The site on the copper homeostasis protein CutC homolog from Fructilactobacillus lindneri posed a mixed chemical problem. A helix, a short loop and a strand placed nonpolar side chains, which are costly to leave in water, beside charges and backbone groups, which are costly to bury without a partner. The binder set against this surface was a nanobody. All structures and outcomes described here are predictions from a structural model, plausible but untested by experiment.

Target sequence: MSFIEPLIDCFSALPSAAGTTKMRVAIANNKMTPSRGLIAEATKYVHEKQKSLDVWINANQDTSVFNDSEIKIMEDDLFQCQELGVDGVLIGATTKDHQIDKEAMQILIGASAGMEIFFTSF

Starting nanobody: QVQLVESGGGSVQAGGSLRLSCAASGNISSIKVMGWFRQGPGKEREGVASIIPSPDIAYYTDSVKGRFTISQDNAKNTIYLQMNSLKPEDTAMYFCAGADKISLKAIFNPNSNYWGRGTQVTVSS

Modelled complex:
């Protein structure tokens, strides 16, 4: 996670986060993927301020170890972000042995298409 | 202020092997993705293989999967492209490239931030 980027969990925090000198704002839902509505409105808001919006992608609270269904959920969330004009995404997947899950990461990075990628655990 | 210097190109008969190297110098902390692109005679420049050094994830275009391997030596700030089972259609100028952002667009988009001068690979039948 970049320390130069505000991270918010609700729309009401967005004016304050977008009012800083930082050029990017990240949104989540308590370290999980936020709702489509929040993503869409936050993207529109920060773009009007000439800034970039990043979305935290996570299908399982408090873990970076994902099963196949959770990877599929995250892949679909990534496709949704691309459709909504999101600028970047934060992703991270590990194995139970606390190693990088390279297979999962290749899937998630592939689904991120042209969006910028930031890593949440490594 | 990043410099990328390729080496290892040359001529080889079909079925042969070559190993390309790309050494990075200067402000290398800004490089998040490195990779190889190539441009054949009369063709558009195309992506070949890319690597994200951390967390060491590689991508390949379909035409080279199983034949080419990208790797890195972090101590030397160098990436390699091991090219096996070479074919005449692999003949091209091979360019090392680097990007300051991670995205899959960097693999297939010649708008990478940093480019080497290229090294020629010629595969004769």
């Amino acid at each position: 996670m970049s320390f130069i980027e505000p991270l918010i969990d609700c729309f009401s925090a967005l004016p304050s986060a977008a009012g800083t000198t930082k050029m990017r704002v990240a949104i989540a839902n308590n370290k999980m993927t936020p709702s489509r509505g929040l993503i869409a409105e936050a993207t529109k808001y920060v773009h009007e301020k000439q800034k970039s919006l990043d979305v935290w992608i996570n299908a399982n609270q408090d873990t970076s170890v994902f099963n196949d269904s959770e990877i599929k959920i995250m892949e679909d969330d990534l496709f949704q972000c691309q459709e909504l004009g999101v600028d970047g995404v934060l992703i991270g997947a590990t194995t139970k042995d606390h190693q990088i899950d390279k297979e999962a990461m290749q899937i998630l990075i592939g689904a991120s298409a042209g969006m910028e990628i930031f890593f949440t655990s490594f | 202020q990043v410099q990328l210097v390729e080496s290892g190109g040359g001529s080889v008969q079909a079925g042969g092997s070559l190993r390309l190297s790309c050494a990075a110098s200067g402000n290398i902390s800004s490089i998040k993705v490195m990779g190889w692109f190539r441009q054949g005679p009369g063709k558009e420049r195309e992506g070949v293989a890319s690597i994200i050094p951390s967390p060491d994830i590689a991508y390949y275009t379909d035409s080279v999967k199983g034949r080419f391997t990208i790797s890195q030596d972090n101590a030397k700030n160098t990436i390699y492209l091991q090219m096996n089972s070479l074919k005449p259609e692999d003949t091209a100028m091979y360019f090392c490239a680097g990007a300051d952002k991670i995205s899959l667009k960097a693999i297939f988009n010649p708008n990478s931030n940093y480019w080497g001068r290229g090294t020629q690979v010629t595969v004769s039948s």

Numbering runs sequentially along each chain and follows no antibody scheme. At the start, the binder's CDR2 loop lay against the target's helix and its Phe119 and Phe122, with binder Asp56 forming a salt bridge to target Lys102. CDR3 met the loop and strand, where binder Ile102 and target Ile117 were hydrogen bonded through their backbones. Each variant was made from, and compared with, the baseline, meaning the best design up to that point.

## Tyr59 to Arg

Changing Tyr59 to Arg in CDR2 was predicted to be very harmful. The tyrosine had rested against Gln106 and Ile109 of the target helix, and the variant could not be placed reliably on the target. A flexible, charged side chain was probably a poor replacement for a ring over the nonpolar Ile109.

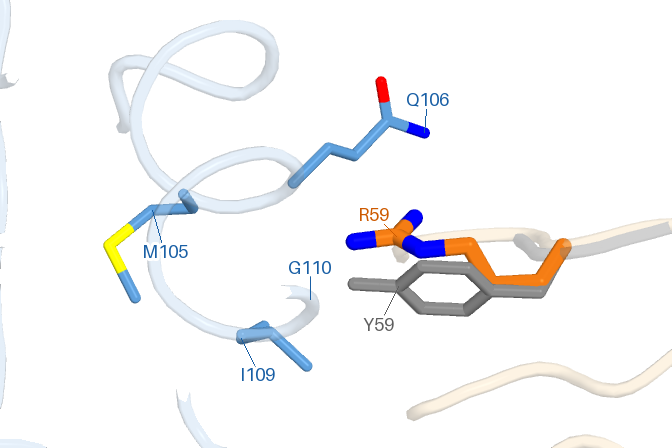
Tyr59 to Arg is overlaid on the baseline pose, with the old side chain gray, the new one orange, and target Met105, Gln106, Ile109 and Gly110 blue. In every panel, a dashed line is a polar contact in that particular model; the discussion ignores those that don't recur across predictions.

## Ser103 to Glu and Leu104 to Phe

The CDR3 pair Ser103 to Glu and Leu104 to Phe came out far behind in the prediction. Ser103 had only grazed the target loop, while Leu104 had packed against target Gly110 and made a backbone hydrogen bond to Ala113. No dependable pose emerged. Either the new charge or the bulkier ring could have been responsible.

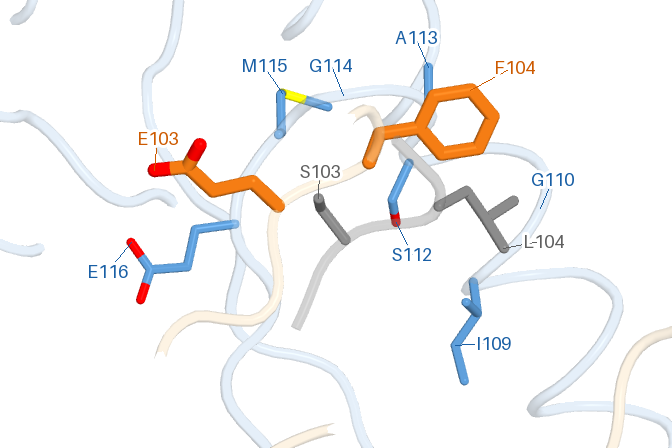
Ser103 to Glu and Leu104 to Phe are overlaid on the baseline pose near target Gly110, Ala113, Gly114 and Glu116.

## Ser54 to Thr and Ser103 to Asn

Ser54 to Thr in CDR2, together with Ser103 to Asn in CDR3, was predicted to be helpful. Thr54 brushed target Phe119 as the serine had, and Asn103 added target Glu116 to its light contacts along the loop and strand. These small differences did not explain the gain or assign it to either substitution. Both entered the baseline.

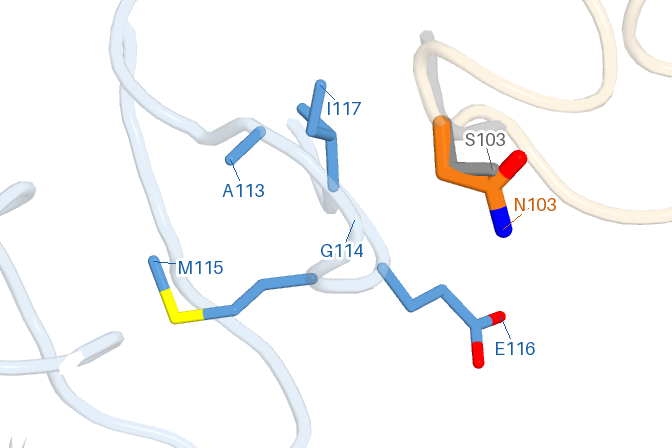
Ser103 to Asn is shown beside target Ala113 through Ile117.

## Ile57 to Gln

Ile57 to Gln in CDR2 was predicted to destabilize the complex severely. The isoleucine had lain against Lys102, Met105 and Gln106 of the target helix, and without it the model found no convincing arrangement. The methionine and the carbon stems of its neighbours offered a nonpolar surface, which an amide probably matched poorly.

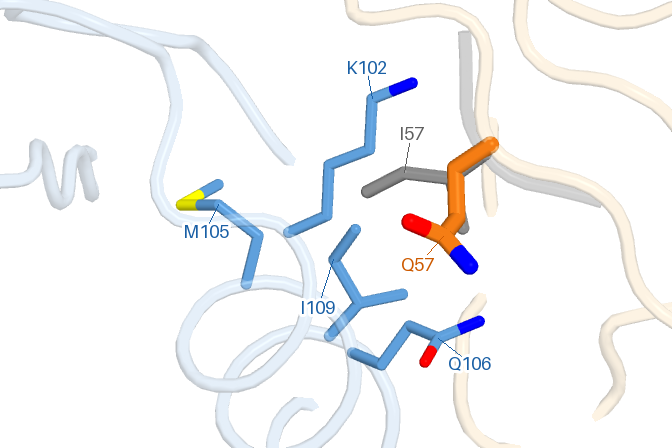
Ile57 to Gln is superimposed on the baseline pose with target Lys102, Met105, Gln106 and Ile109.

## Ile57 to Thr

The predicted effect of Ile57 to Thr was strongly negative. The same helix contacts were at stake, and the binder's position again became uncertain. Threonine branches like isoleucine but is shorter and carries a hydroxyl, which suggested that branching could not make up for lost hydrocarbon surface.

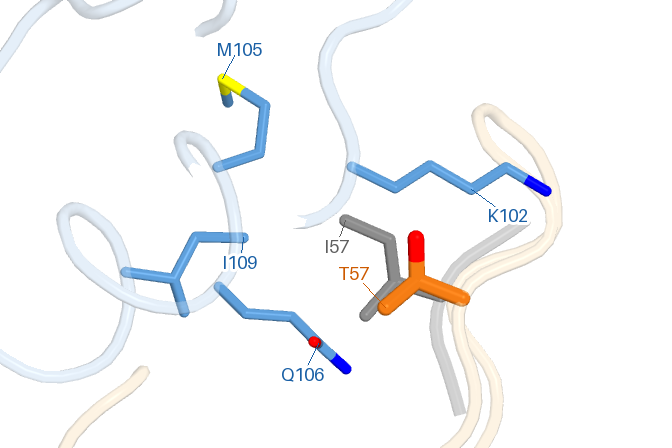
Ile57 to Thr is superimposed on the baseline pose with target Lys102, Met105, Gln106 and Ile109.

## Ile57 to Gln and Leu104 to Tyr

A variant combining Ile57 to Gln with Leu104 to Tyr was expected to be a much weaker binder. It replaced both the isoleucine on the helix and the leucine lying against target Gly110 and Ala113, and it gave no trustworthy pose. Because Gln57 alone had already been very damaging, the effect of the tyrosine could not be judged.

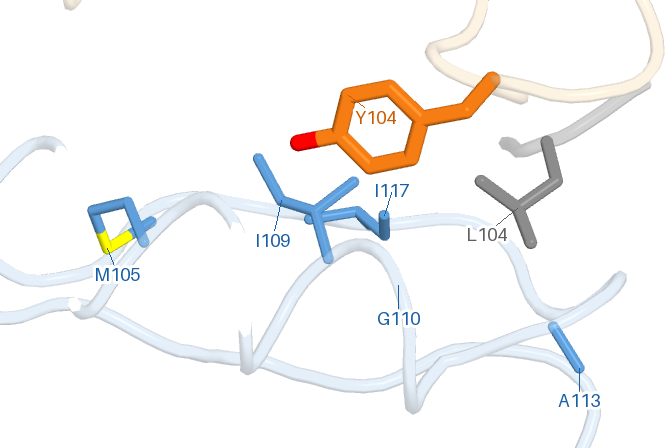
Leu104 to Tyr is overlaid on the baseline pose among target Met105, Ile109, Gly110, Ala113 and Ile117.

## Ile57 to Glu and Tyr59 to Ile

Ile57 to Glu with Tyr59 to Ile was predicted to be highly harmful. The two original CDR2 residues had covered the target helix, with Tyr59 on its Ile109, and the variant could not be positioned with confidence. A carboxylate at position 57 plausibly shared the drawback of the other polar replacements, although its role was not separated from the loss of the ring.

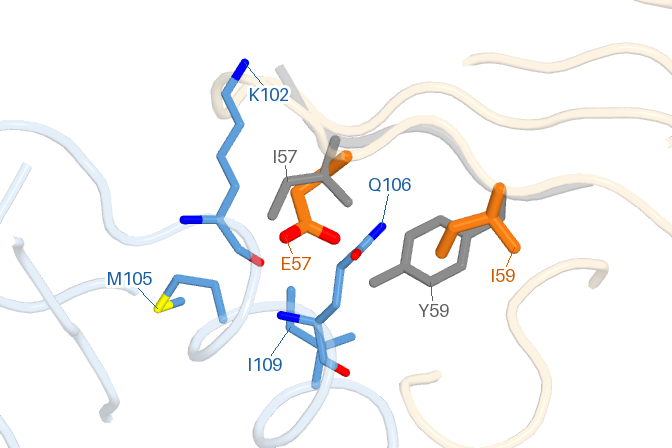
Ile57 to Glu and Tyr59 to Ile are laid onto the baseline pose beside target Lys102, Met105, Gln106 and Ile109.

## Tyr59 to Asn

With Tyr59 to Asn, the design fell far behind in the prediction. The tyrosine had reached target Ile109, whereas the shorter asparagine made no lasting contact. Binder Asp56 also lost a backbone hydrogen bond to target Lys102, and binder Leu104 no longer packed against target Gly110. New contacts from binder Ile52 and Lys105, to target Ile109 and Gly114 respectively, did not compensate. As with arginine, the result suggested that the ring helped seat CDR2 on the helix.

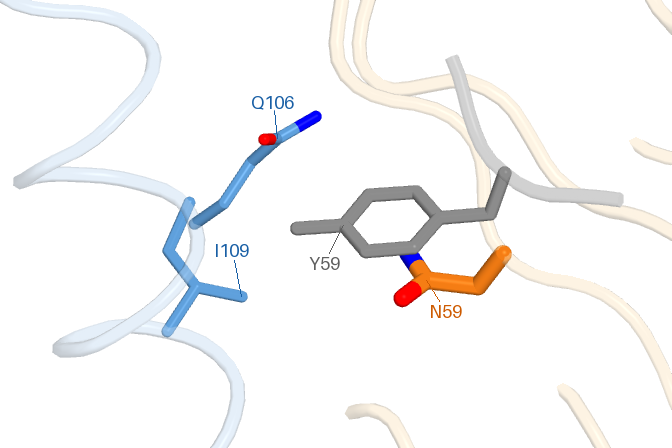
Tyr59 to Asn is shown with target Gln106 and Ile109.

## Leu104 to Gly and Ile107 to Glu

Leu104 to Gly and Ile107 to Glu, both in CDR3, had a negative predicted effect. Glycine kept only glancing contacts in place of the leucine's packing and its backbone hydrogen bond to target Ala113. Glu107 lost the isoleucine's faint contact with target Ile109, and the backbone hydrogen bond from binder Ala58 to target Gln106 disappeared. Reduced nonpolar cover and a more flexible loop were plausible causes, but neither substitution was tested alone.

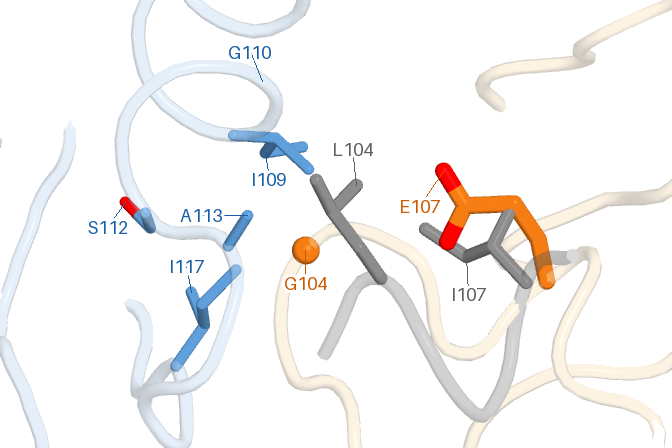
Leu104 to Gly and Ile107 to Glu appear with target Ile109, Gly110, Ser112, Ala113 and Ile117.

## Ile52 to Trp and Leu104 to Ile

Pairing Ile52 to Trp in CDR2 with Leu104 to Ile in CDR3 was predicted to destabilize the complex greatly. Ile52 had sat against target Phe119, and Leu104 against target Gly110 and Ala113. The large indole may have crowded the interface, or the shifted branch at position 104 may have fitted badly. With no reliable pose, both explanations remained conjecture.

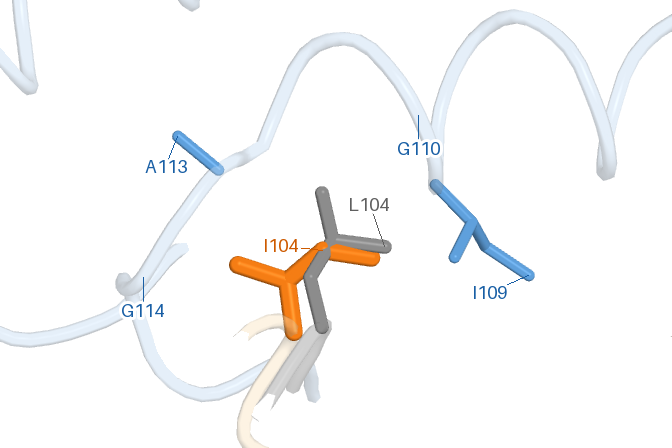
Leu104 to Ile is overlaid on the baseline pose near target Ile109, Gly110, Ala113 and Gly114.

## Lys101 to Arg

Lys101 to Arg in CDR3 was predicted to stabilize the complex. The lysine had simply rested against Glu116 on the target strand. Arginine kept that contact, formed a salt bridge with the same glutamate and reached target Phe118. Its flat guanidinium group suits both carboxylates and aromatic rings, which apparently outweighed the nearby positive charge of target Arg24.

Elsewhere, binder Pro55 gained packing on target Met105 and Ile109, and binder Asn103 formed a hydrogen bond to the backbone of target Gly114. Binder Ala58 lost its bond to target Gln106, and binder Leu104 its packing on target Gly110 and Ala113. Arg101 was carried forward.

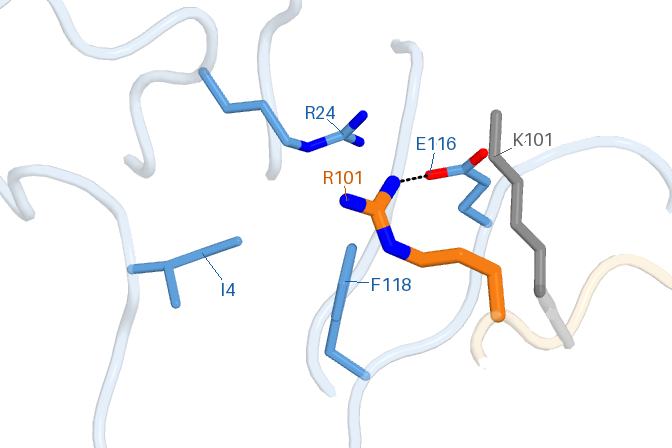
Lys101 to Arg is shown with target Ile4, Arg24, Glu116 and Phe118.

## Asp100 to Glu and Ser112 to Phe

The variant carrying Asp100 to Glu and Ser112 to Phe in CDR3 came out ahead in the prediction. Neither binder position touched the target consistently before or after the change, so direct contacts did not explain the result. An effect on the shape of the loop was possible. Both substitutions joined the baseline.

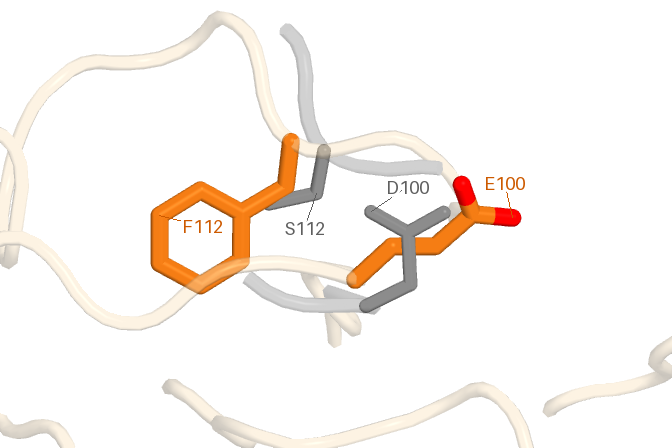
Asp100 to Glu and Ser112 to Phe are shown with no target residue near enough to draw.

## Thr54 to Ile and Ile57 to Asn

Thr54 to Ile and Ile57 to Asn in CDR2 were expected to give a far weaker binder. In this baseline, Thr54 packed against target Ile100 and Phe122, and Ile57 against target Gln106. The variant had no well-defined placement. Its result fitted the earlier polar replacements of Ile57, although the isoleucine at position 54 may also have contributed.

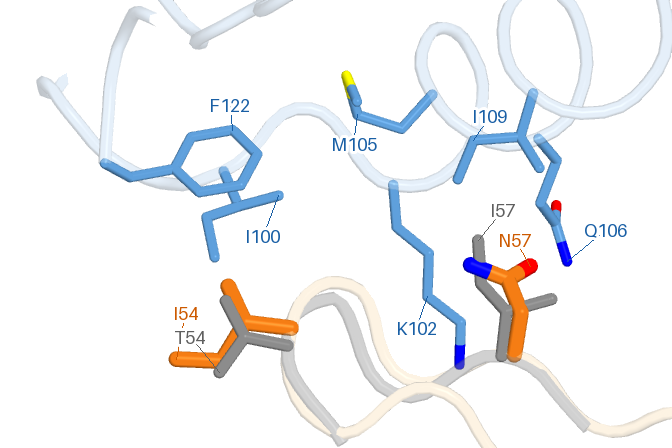
Thr54 to Ile and Ile57 to Asn are laid onto the baseline pose near target Ile100, Met105, Gln106 and Phe122.

## Asn103 to Ser and Leu104 to Val

For Asn103 to Ser with Leu104 to Val, the predicted effect was large and negative. Serine kept the hydrogen bond to the backbone of target Gly114 but lost the asparagine's packing there. Valine retained the leucine's contact with target Ile109 and regained the backbone bond to Ala113, while binder Arg101 lost its packing on target Phe118. Two shorter side chains may have loosened the fit of CDR3, though these modest changes hardly accounted for so large a decline.

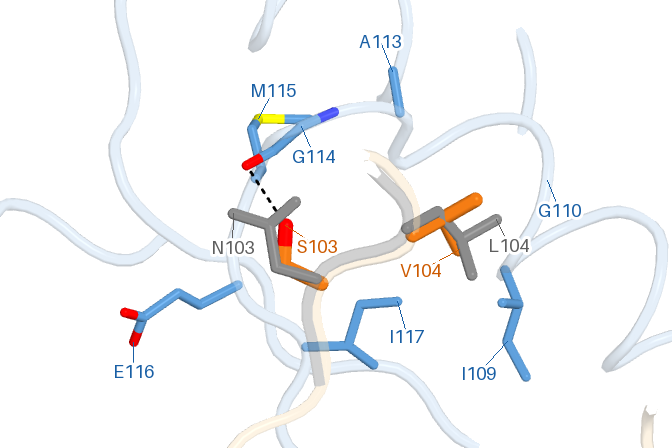
Asn103 to Ser and Leu104 to Val appear with target Ile109, Gly110 and Ala113 through Ile117.

## Asn113 to Asp

Asn113 to Asp in CDR3 was predicted to be harmless, with essentially no change. Neither side chain made sustained contact with the target, so the added charge probably lay outside the interface. The baseline kept Asn113.

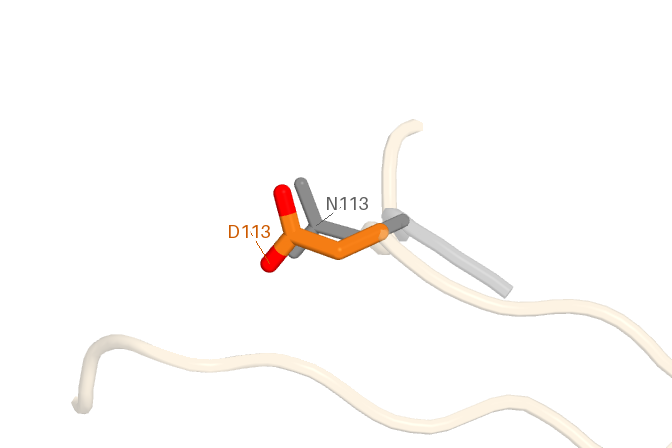
Asn113 to Asp is shown with no target residue within drawing range.

## Tyr59 to His and Arg101 to Ser

Tyr59 to His combined with Arg101 to Ser was predicted to be very harmful. Tyr59 by then only skimmed target Ile109, while Arg101 engaged target Glu116 and Phe118. The model could not settle on a pose. Serine lacks the charge and reach of arginine, which offered a likely explanation, but the earlier sensitivity of position 59 left histidine under suspicion too.

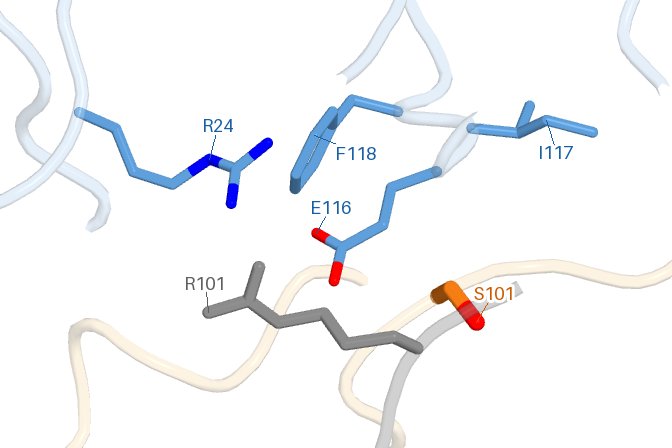
Arg101 to Ser is overlaid on the baseline pose beside target Arg24, Glu116, Ile117 and Phe118.

## The resulting design and the target's preferences

The best design carried Ser54 to Thr, Asp100 to Glu, Lys101 to Arg, Ser103 to Asn and Ser112 to Phe. It came out far ahead of the starting nanobody in the prediction, and its interface was modelled with confidence.

Final nanobody: QVQLVESGGGSVQAGGSLRLSCAASGNISSIKVMGWFRQGPGKEREGVASIIPTPDIAYYTDSVKGRFTISQDNAKNTIYLQMNSLKPEDTAMYFCAGAERINLKAIFNPNFNYWGRGTQVTVSS

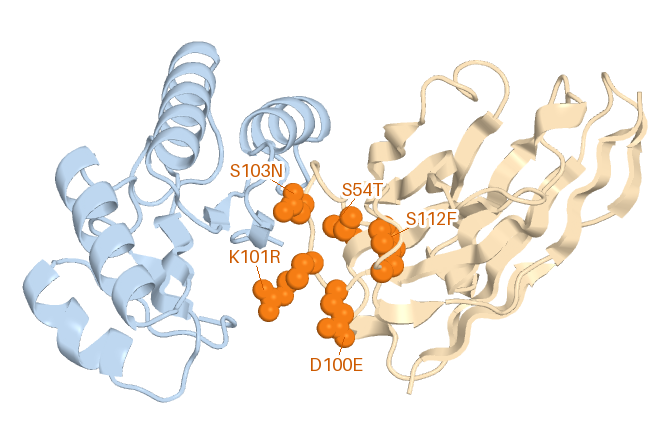
The whole final complex is shown with the target pale blue, the binder pale orange and the side chains that differ from the start as orange spheres.

Along the target helix and the neighbouring phenylalanines, the predictions favored a largely nonpolar CDR2 surface. Binder Ile52, Thr54, Pro55 and Ile57 supplied the packing, and the acidic Asp56 paired with target Lys102. Position 57 appeared to need a hydrophobic side chain, and position 59 did best with tyrosine despite its slight final contact.

Along the target strand and loop, they favored arginine at binder position 101, facing target Glu116 and Phe118, the only gain traced to a single substitution. Binder Ile102 provided backbone pairing with target Ile117 and nonpolar packing, binder Asn103 and Lys105 met target Gly114, and binder Leu104 covered target Ile109. The roles of binder Pro55, Asp56, Ile102 and Lys105 were inferred from contacts alone, while Thr54 with Asn103, and Glu100 with Phe112, were supported only as pairs.

The predictions argued against polar or charged residues at binder position 57 and against giving up the tyrosine at 59. They also favored keeping Arg101 and Leu104, since every variant that replaced either fell behind, although always in the company of a second substitution.